Editing a nanobody against an FeS cluster biogenesis protein

Target, an FeS cluster biogenesis domain-containing protein from Acetobacteraceae: MTQPTPFSVSESAANRIASVIAKKQATATPENPAPVAMRVSVEAGGCNGFQYLFTLIPAADIAADDTRIERNGALVVVDPASMDLLAGAELDFADKLMGAHFAVNNPNAASSCGCGTSFSVA

Starting nanobody: QVQLVESGGGLVQAGGSLRLSCAASGYSVSDYPMGWFRQAPGKEREGVAAMGRSGRYGLYADSVKGRFTISRDKGKNTVYLQMDSLKPEDTATYYCAAIDFGAGGRPAGHWGQGTQVTVSS

This is the structural model for those sequences.
Amino acid sequence: MTQPTPFSVSESAANRIASVIAKKQATATPENPAPVAMRVSVEAGGCNGFQYLFTLIPAADIAADDTRIERNGALVVVDPASMDLLAGAELDFADKLMGAHFAVNNPNAASSCGCGTSFSVA
Amino acid sequence: QVQLVESGGGLVQAGGSLRLSCAASGYSVSDYPMGWFRQAPGKEREGVAAMGRSGRYGLYADSVKGRFTISRDKGKNTVYLQMDSLKPEDTATYYCAAIDFGAGGRPAGHWGQGTQVTVSS
């Protein structure tokens, strides 16, 4: 398998992230600085044994060794350990039927599953 | 054909150690993320540890962090789980699998028979 992009962000996910961050920046204070990025990470748990965590983070929480992915004004960061696990996947945003949520899927797989965790709001 | 065979389980007293092995055939253990899972009777299967293709990082469930270490030996095409400071609640059948994180972090391929770990108090 050949992959030109190790981890990607869909247009729908990028647009949603940018929108949520813009809303939070409108209400930021020095005591509660606004987030500037979404961190995607992996942890043990969930129905498949492992699950994704999607966290809005301020600039101070971005590490120098994070992978940064920019699209449509959205910034997504992935730590090296999680990046090692997420190669070939795509961050997507599903706004369908039973609710809206972020998910990680394989855009080329017929059996893609959005078993990722719901977006956590601060 | 891809095949994963777990071994190294047994009966051990609390506080003891075991090292599990997962021998792979049909592909290299460095081609995919690899993980360890466990299932106790009457409970759902849970993720325990994962290792990406680089082999540089391990990811662990909170319940085993600091006690378990995932590793691999590319020459033997084998993934290991070193389990130290074992507790009765670690009693389970342990399985390994390649993981497809592009498909929601689900195991890729087939489950083997597993290896039983029993920790007595």
């Amino acid at each position: 398998m050949t992959q030109p992009t190790p981890f990607s962000v869909s247009e729908s996910a990028a647009n949603r992230i940018a929108s949520v961050i813009a809303k939070k920046q409108a209400t930021a204070t020095p005591e509660n600085p606004a987030p500037v990025a979404m961190r995607v990470s992996v942890e043990a748990g969930g129905c498949n044994g492992f699950q994704y965590l999607f966290t809005l983070i301020p600039a101070a929480d971005i590490a120098a060794d994070d992978t940064r992915i920019e699209r449509n004004g959205a910034l997504v960061v992935v730590d090296p350990a999680s990046m090692d696990l997420l190669a070939g996947a795509e961050l997507d945003f599903a706004d369908k039927l039973m609710g809206a949520h972020f998910a990680v899927n394989n855009p080329n797989a017929a059996s893609s599953c959005g078993c990722g965790t719901s977006f956590s709001v601060a | 054909q891809v095949q994963l065979v777990e071994s190294g389980g047994g009966l051990v007293q609390a506080g003891g150690s075991l090292r599990l092995s997962c021998a792979a055939s049909g592909y290299s253990v460095s081609d995919y993320p690899m993980g360890w899972f466990r299932q106790a009777p009457g409970k759902e299967r849970e993720g325990v540890a994962a290792m990406g293709r680089s082999g540089r990082y391990g990811l662990y469930a909170d319940s085993v962090k600091g006690r378990f270490t995932i590793s691999r030996d590319k020459g033997k095409n084998t993934v290991y789980l070193q389990m130290d400071s074992l507790k009765p609640e670690d009693t389970a059948t342990y399985y390994c699998a390649a993981i497809d994180f592009g498909a929601g972090g689900r195991p890729a391929g087939h489950w083997g028979q597993g290896t039983q770990v029993t920790v007595s108090s």

At the outset, the nanobody's F37, A50, L59, I99 and F101 surround target F50, while P33, L59 and F101 meet target L85. In CDR2, S54 hydrogen-bonds to target D84. Numbering is sequential along each chain, not by an antibody scheme.

All structures and outcomes here are computed, not measured. Each step edits the working design, the best so far, and only improvements carry forward.

1. Do G52Y and S54E compromise predicted binding? Result: Yes, they compromise it. In CDR2, G52 grazes target D84 and L85, and S54 bonds to D84. The variant cannot be placed reliably, so crowding by tyrosine and repulsion between glutamate and D84 are only possibilities.

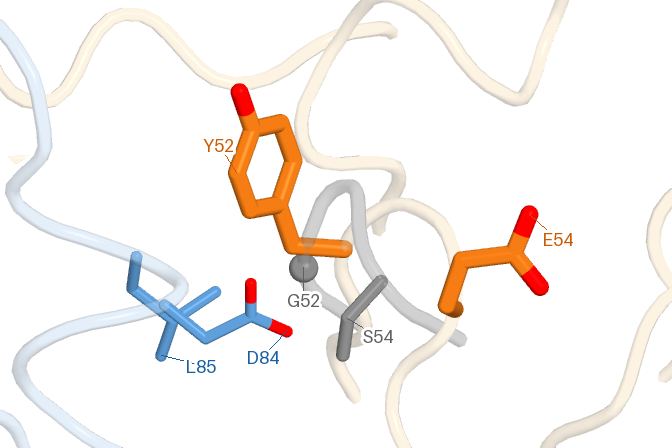
G52Y and S54E laid onto the earlier pose near target D84 and L85, with old side chains gray, new ones orange and target residues blue. In every panel, a dashed line is a polar contact in that particular model; the text goes by what most predictions agree on, which may be fewer bonds.

2. Do L59I, G102V and R106N enhance predicted affinity? Result: Yes, and all three are kept. The pose shifts, and in CDR3, V102 rests against target A89 and N106, replacing glycine's backbone bond to the latter. I59 retains leucine's contacts except target A44, while binder position 106 stays peripheral. No edit can be credited alone.

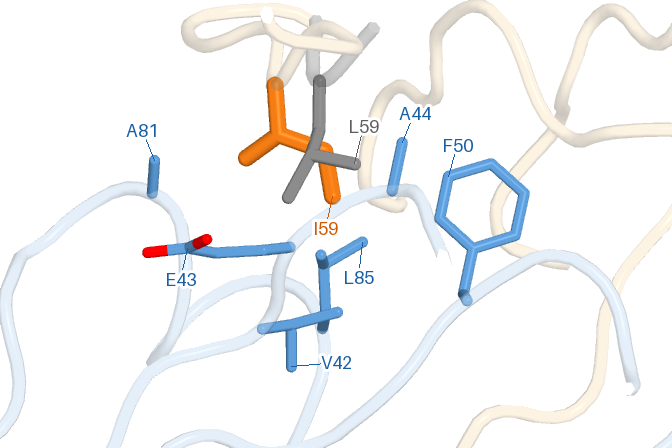
L59I beside target V42, F50 and L85.

3. Would I59T and G105W loosen the modelled hold? Result: Yes, likely so. Smaller, polar threonine loses target F50 and only brushes V42 and L85. In CDR3, tryptophan meets target N48, but glycine's backbone bond to target S120 disappears. Either loss could matter.

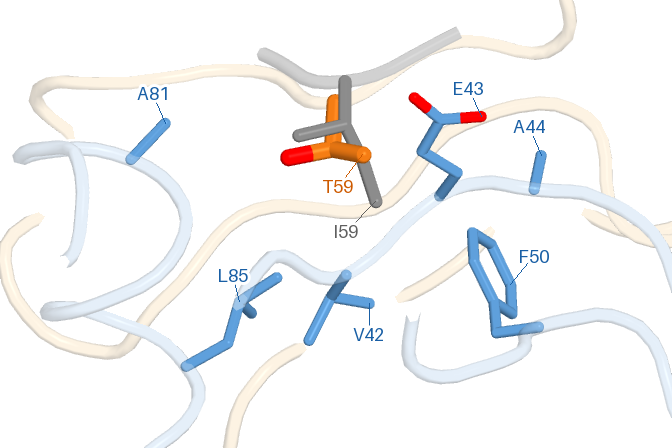
I59T near target V42, F50 and L85.

4. Is the Y57I, F101V version a better binder? Result: No, it is predicted to be poorer. V101 keeps the backbone bond to target Y52 but loses the ring's contacts with target V42, F50, L85 and F119, probably being too short to reach them. In CDR2, I57 also gives up target D84.

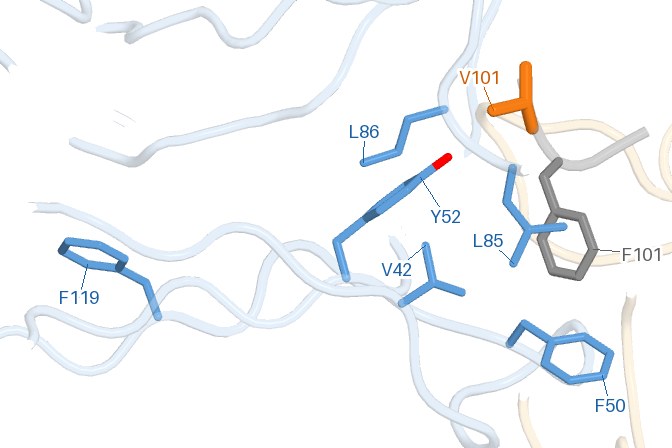
F101V among target V42, F50, Y52, L85 and F119.

5. Is I59Y with I99M a gain, a loss or neutral? Result: A large predicted loss. Y59 bonds to the backbone of target A44 but leaves L85, while M99 keeps target F50 and loses V121. Tyrosine may fit this hydrophobic patch awkwardly, though the contacts hardly explain so large a drop.

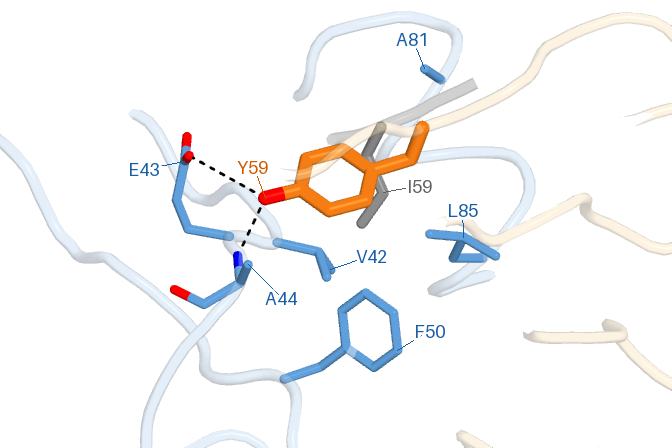
I59Y beside target A44, F50 and L85.

6. Would Y57F, I59N and G105R help or hurt? Result: Hurt, by prediction. F57 lacks the hydroxyl and loses target D84, polar N59 retains only target L85, and R105 forfeits the backbone bond to target S120. As in step 3, a polar residue at 59 may cover the patch poorly.

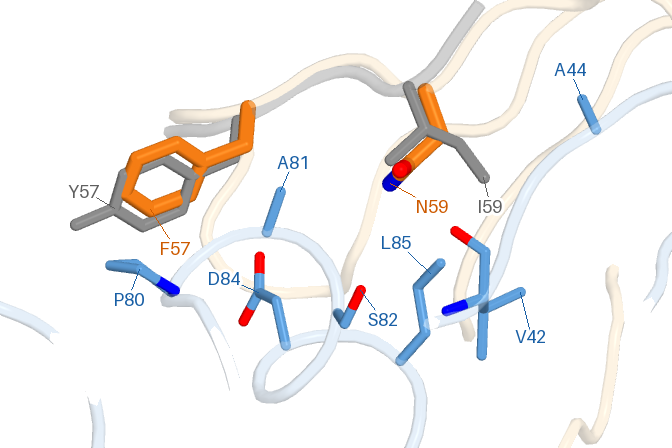
I59N and Y57F near target P80, A81, D84 and L85.

7. Do Y57K and G58Y compromise computed binding? Result: Yes, severely. Beforehand, Y57 lies against target P80, A81 and D84, and G58 skims A81. The variant finds no dependable placement. Losing a flat ring while adding bulk next door may spoil CDR2's fit against this helix.

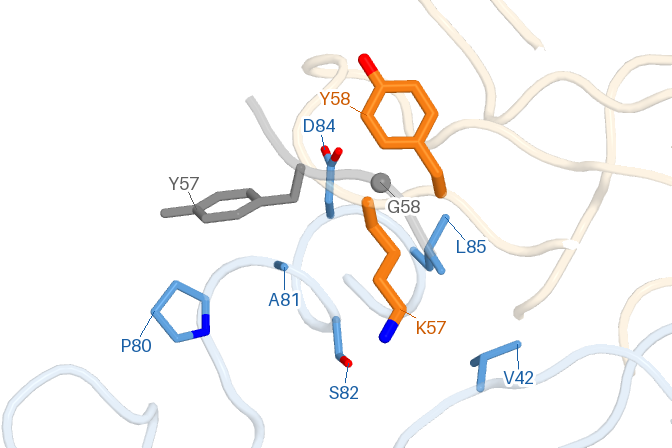
Y57K and G58Y near target P80, A81 and D84.

8. Do I99P and F101R enhance expected affinity? Result: No, it is diminished. Both CDR3 positions lose target F50 as the pose shifts. P99 merely grazes target N108, and R101 has no stable partner. Arginine's charge probably suits the hydrophobic surface badly, and proline may distort the loop.

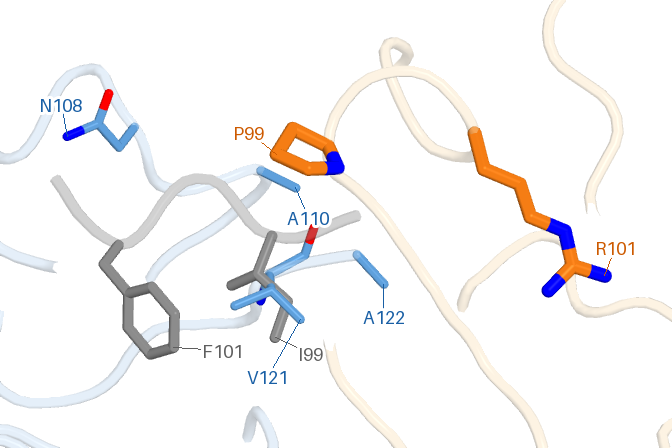
F101R and I99P near target N108 and V121, with the old binder laid onto the new pose.

9. Would I99M and V102S weaken the modelled hold? Result: Unlikely; it stays about the same, so neither is kept. M99 still meets target F50 and S102 target N106, though target V121 and A89 are lost. In the shifted pose, a new hydrogen bond from binder N106 to target N48 may compensate.

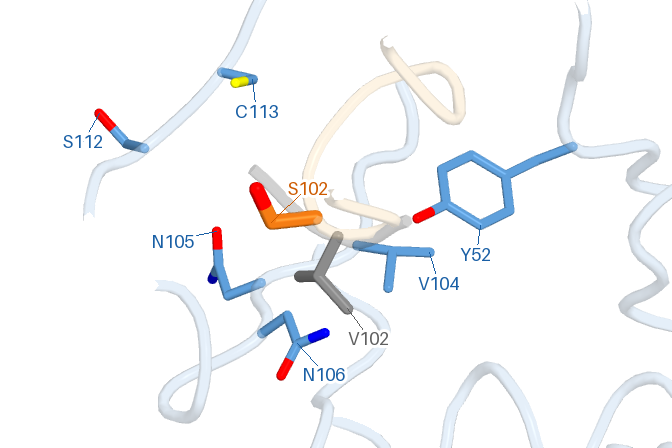
V102S near target N105 and N106, with the old binder laid onto the new pose.

10. Do V102S and G109Y make a better binder? Result: Yes, by prediction, and both join the working design. In CDR3, G109 has no lasting contact, whereas Y109 rests on target N48 and bonds to the backbones of target N48, F50 and T117. The pose shifts, and binder S102 and G104 gain backbone bonds to target N106 and V104, respectively. Since V102S also appears in the neutral step 9, tyrosine seems the likelier contributor, though it is not tested alone.

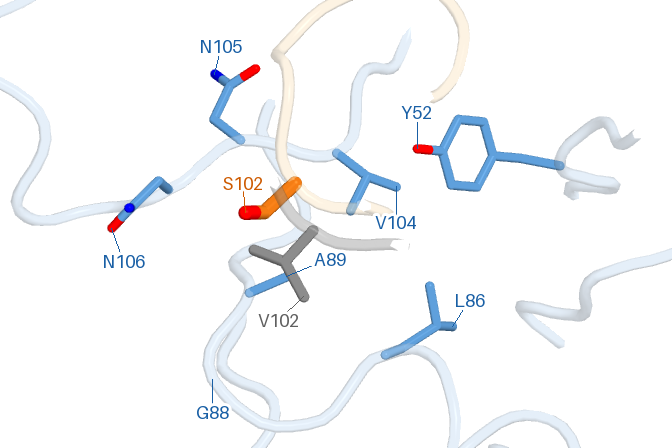
V102S beside target A89, V104 and N106.

11. Is G52Y with D100F a gain, a loss or neutral? Result: A large computed loss. In the working design, G52 sits close to target D84 and L85, and D100 meets target F119. The variant's position is too uncertain to interpret, but as in step 1, tyrosine may lack room at 52.

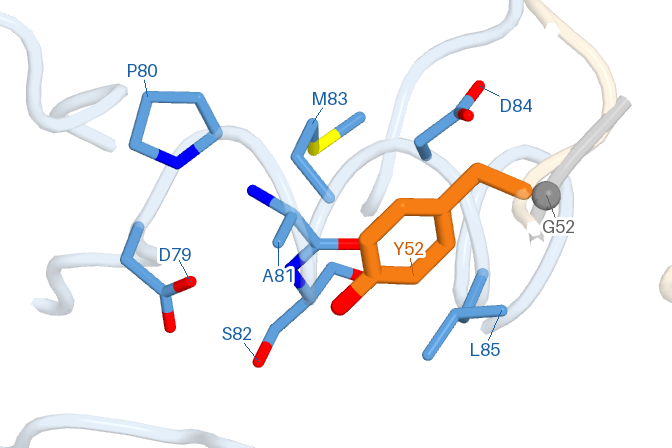
G52Y laid onto the earlier pose near target D84 and L85.

12. Would Y32L, G52K and A108Y help or hurt the predicted interaction? Result: Hurt, badly. Before the edits, Y32 in CDR1 contacts target F119 and V121, and A108 in CDR3 also meets F119. No trustworthy complex emerges. Crowding at 52 is again plausible, as is a disturbed fit around target F119.

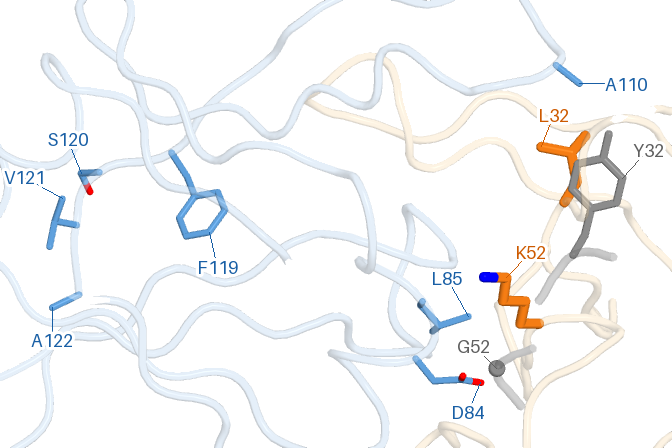
G52K and Y32L with target D84, L85, F119 and V121.

13. Do S102G and Y109I compromise modelled binding? Result: Yes, they do. G102 keeps its backbone bond to target N106 but loses serine's packing, and I109 retains none of tyrosine's contacts. As the pose shifts, binder P107 leaves target F50 and Y52. Isoleucine probably cannot replace tyrosine's reach and hydroxyl.

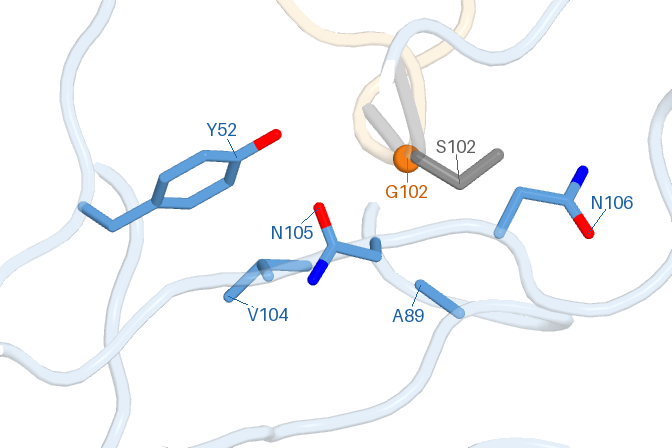
S102G beside target A89 and N106.

14. Do Y32K, S54Q and Y109K enhance computed affinity? Result: No, it is diminished. The pose moves, K32 loses target F119 and V121, and Q54 keeps only the backbone bond to target D84. K109 just brushes target A122. Flexible lysines appear to be poor substitutes for these rings, though the edits' effects cannot be separated.

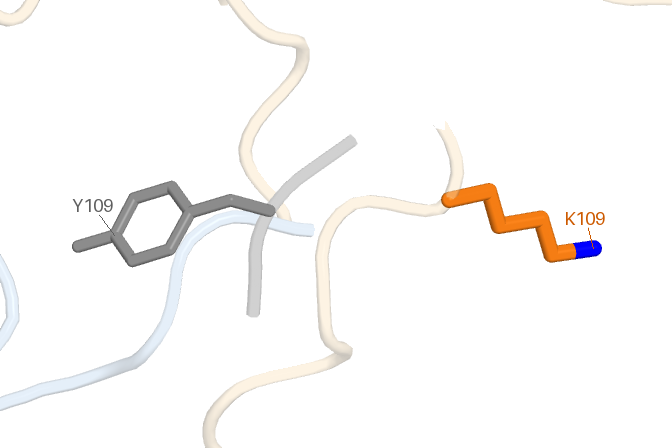
Y109K, with the old binder laid onto the new pose and no target residue close enough to draw.

15. Would I99R and D100Q loosen the predicted hold? Result: Yes, likely by a lot. In the working design, I99 meets target F50 and D100 meets target F119. The variant has no reliable pose, but burying arginine's charge beside F50 is a plausible cost, given that uncharged methionine is tolerated in step 9.

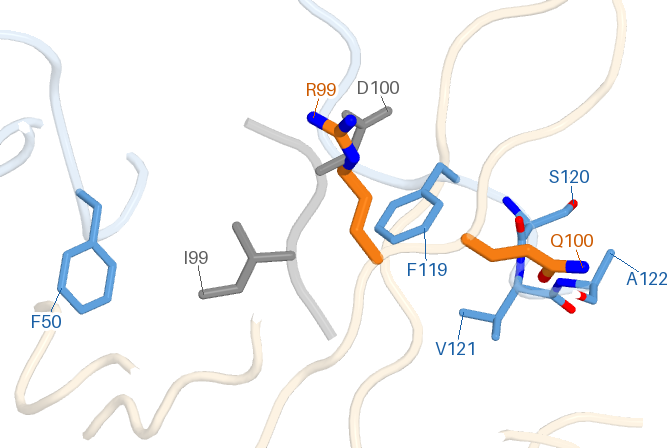
I99R and D100Q laid onto the earlier pose near target F50 and F119.

16. Is the G105L, N106R version a better binder? Result: Yes, it is predicted to be better, and both edits are kept. G105 only skims target Y52 and G114, whereas leucine settles against target H101. Position 106 regains its original arginine and stays in light contact with target N48 and Y52. The added packing may explain the gain, but neither edit is isolated.

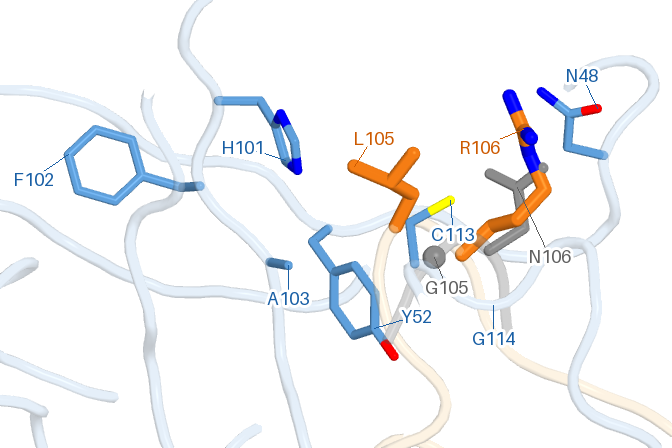
G105L and N106R near target N48, Y52 and H101.

17. Is I59L with P107F a gain, a loss or neutral? Result: A predicted loss. L59 trades target L85 for V42, E43 and F50, while F107 loses proline's contacts with target F50 and Y52. The pose shifts, separating binder V2 and Y27 from target V121, and Y32 from target F119. Proline's rigidity may help shape CDR3.

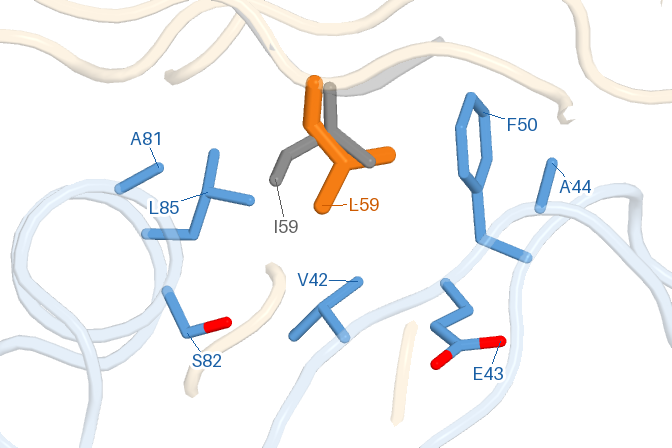
I59L beside target V42, E43, F50 and L85.

18. Would S102Q, G104E and L105F help or hurt? Result: Hurt greatly, by prediction. Q102 adds hydrogen bonds to target A87 and N106, and F105 reaches target A103 as well as H101. E104, however, loses glycine's backbone bond to target V104. That pairing may matter more than the added contacts.

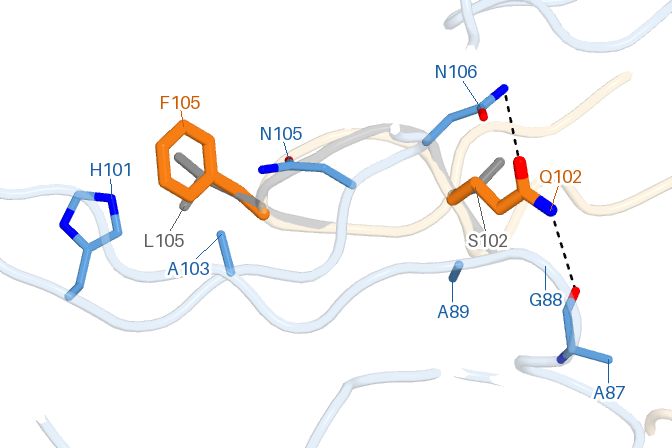
S102Q and L105F near target A87, H101, A103 and N106.

The best design comes from step 16. It carries L59I, G102S, G105L and G109Y and is predicted to bind far better than the start, with moderate confidence in its interface.

Final sequence: QVQLVESGGGLVQAGGSLRLSCAASGYSVSDYPMGWFRQAPGKEREGVAAMGRSGRYGIYADSVKGRFTISRDKGKNTVYLQMDSLKPEDTATYYCAAIDFSAGLRPAYHWGQGTQVTVSS

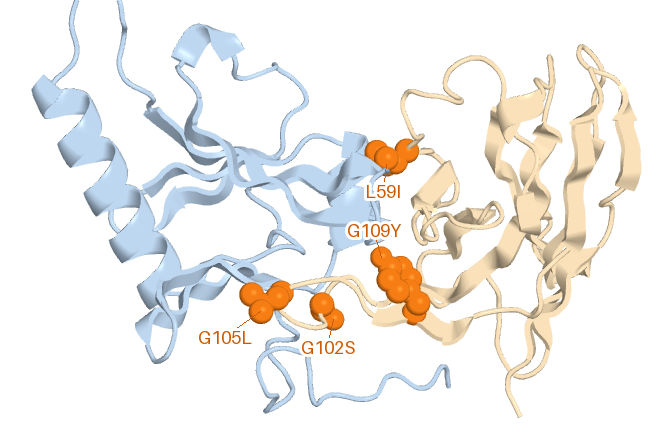
The final complex, with the target pale blue, the binder pale orange and side chains that differ from the start as orange spheres.

What does this target want from a binder? The predictions favor hydrophobic cover for target F50, Y52 and L85, supplied by aromatic F101, aliphatic I59, nonpolar I99 and compact P107. Around that core, they favor Y57 and a small hydrogen-bonding S54 at target D84, Y32 against target F119 and V121, and Y109 bonding to the backbone at target N48 and F50. In CDR3, small S102 and G104 pair with the target backbone, while L105 covers target H101.

Because every step combines edits, the cautions are inferences: avoid bulk at binder position 52, polar residues at 59, charge at 99, 101 or 104, and losing the rings at 32, 57, 101 or 109.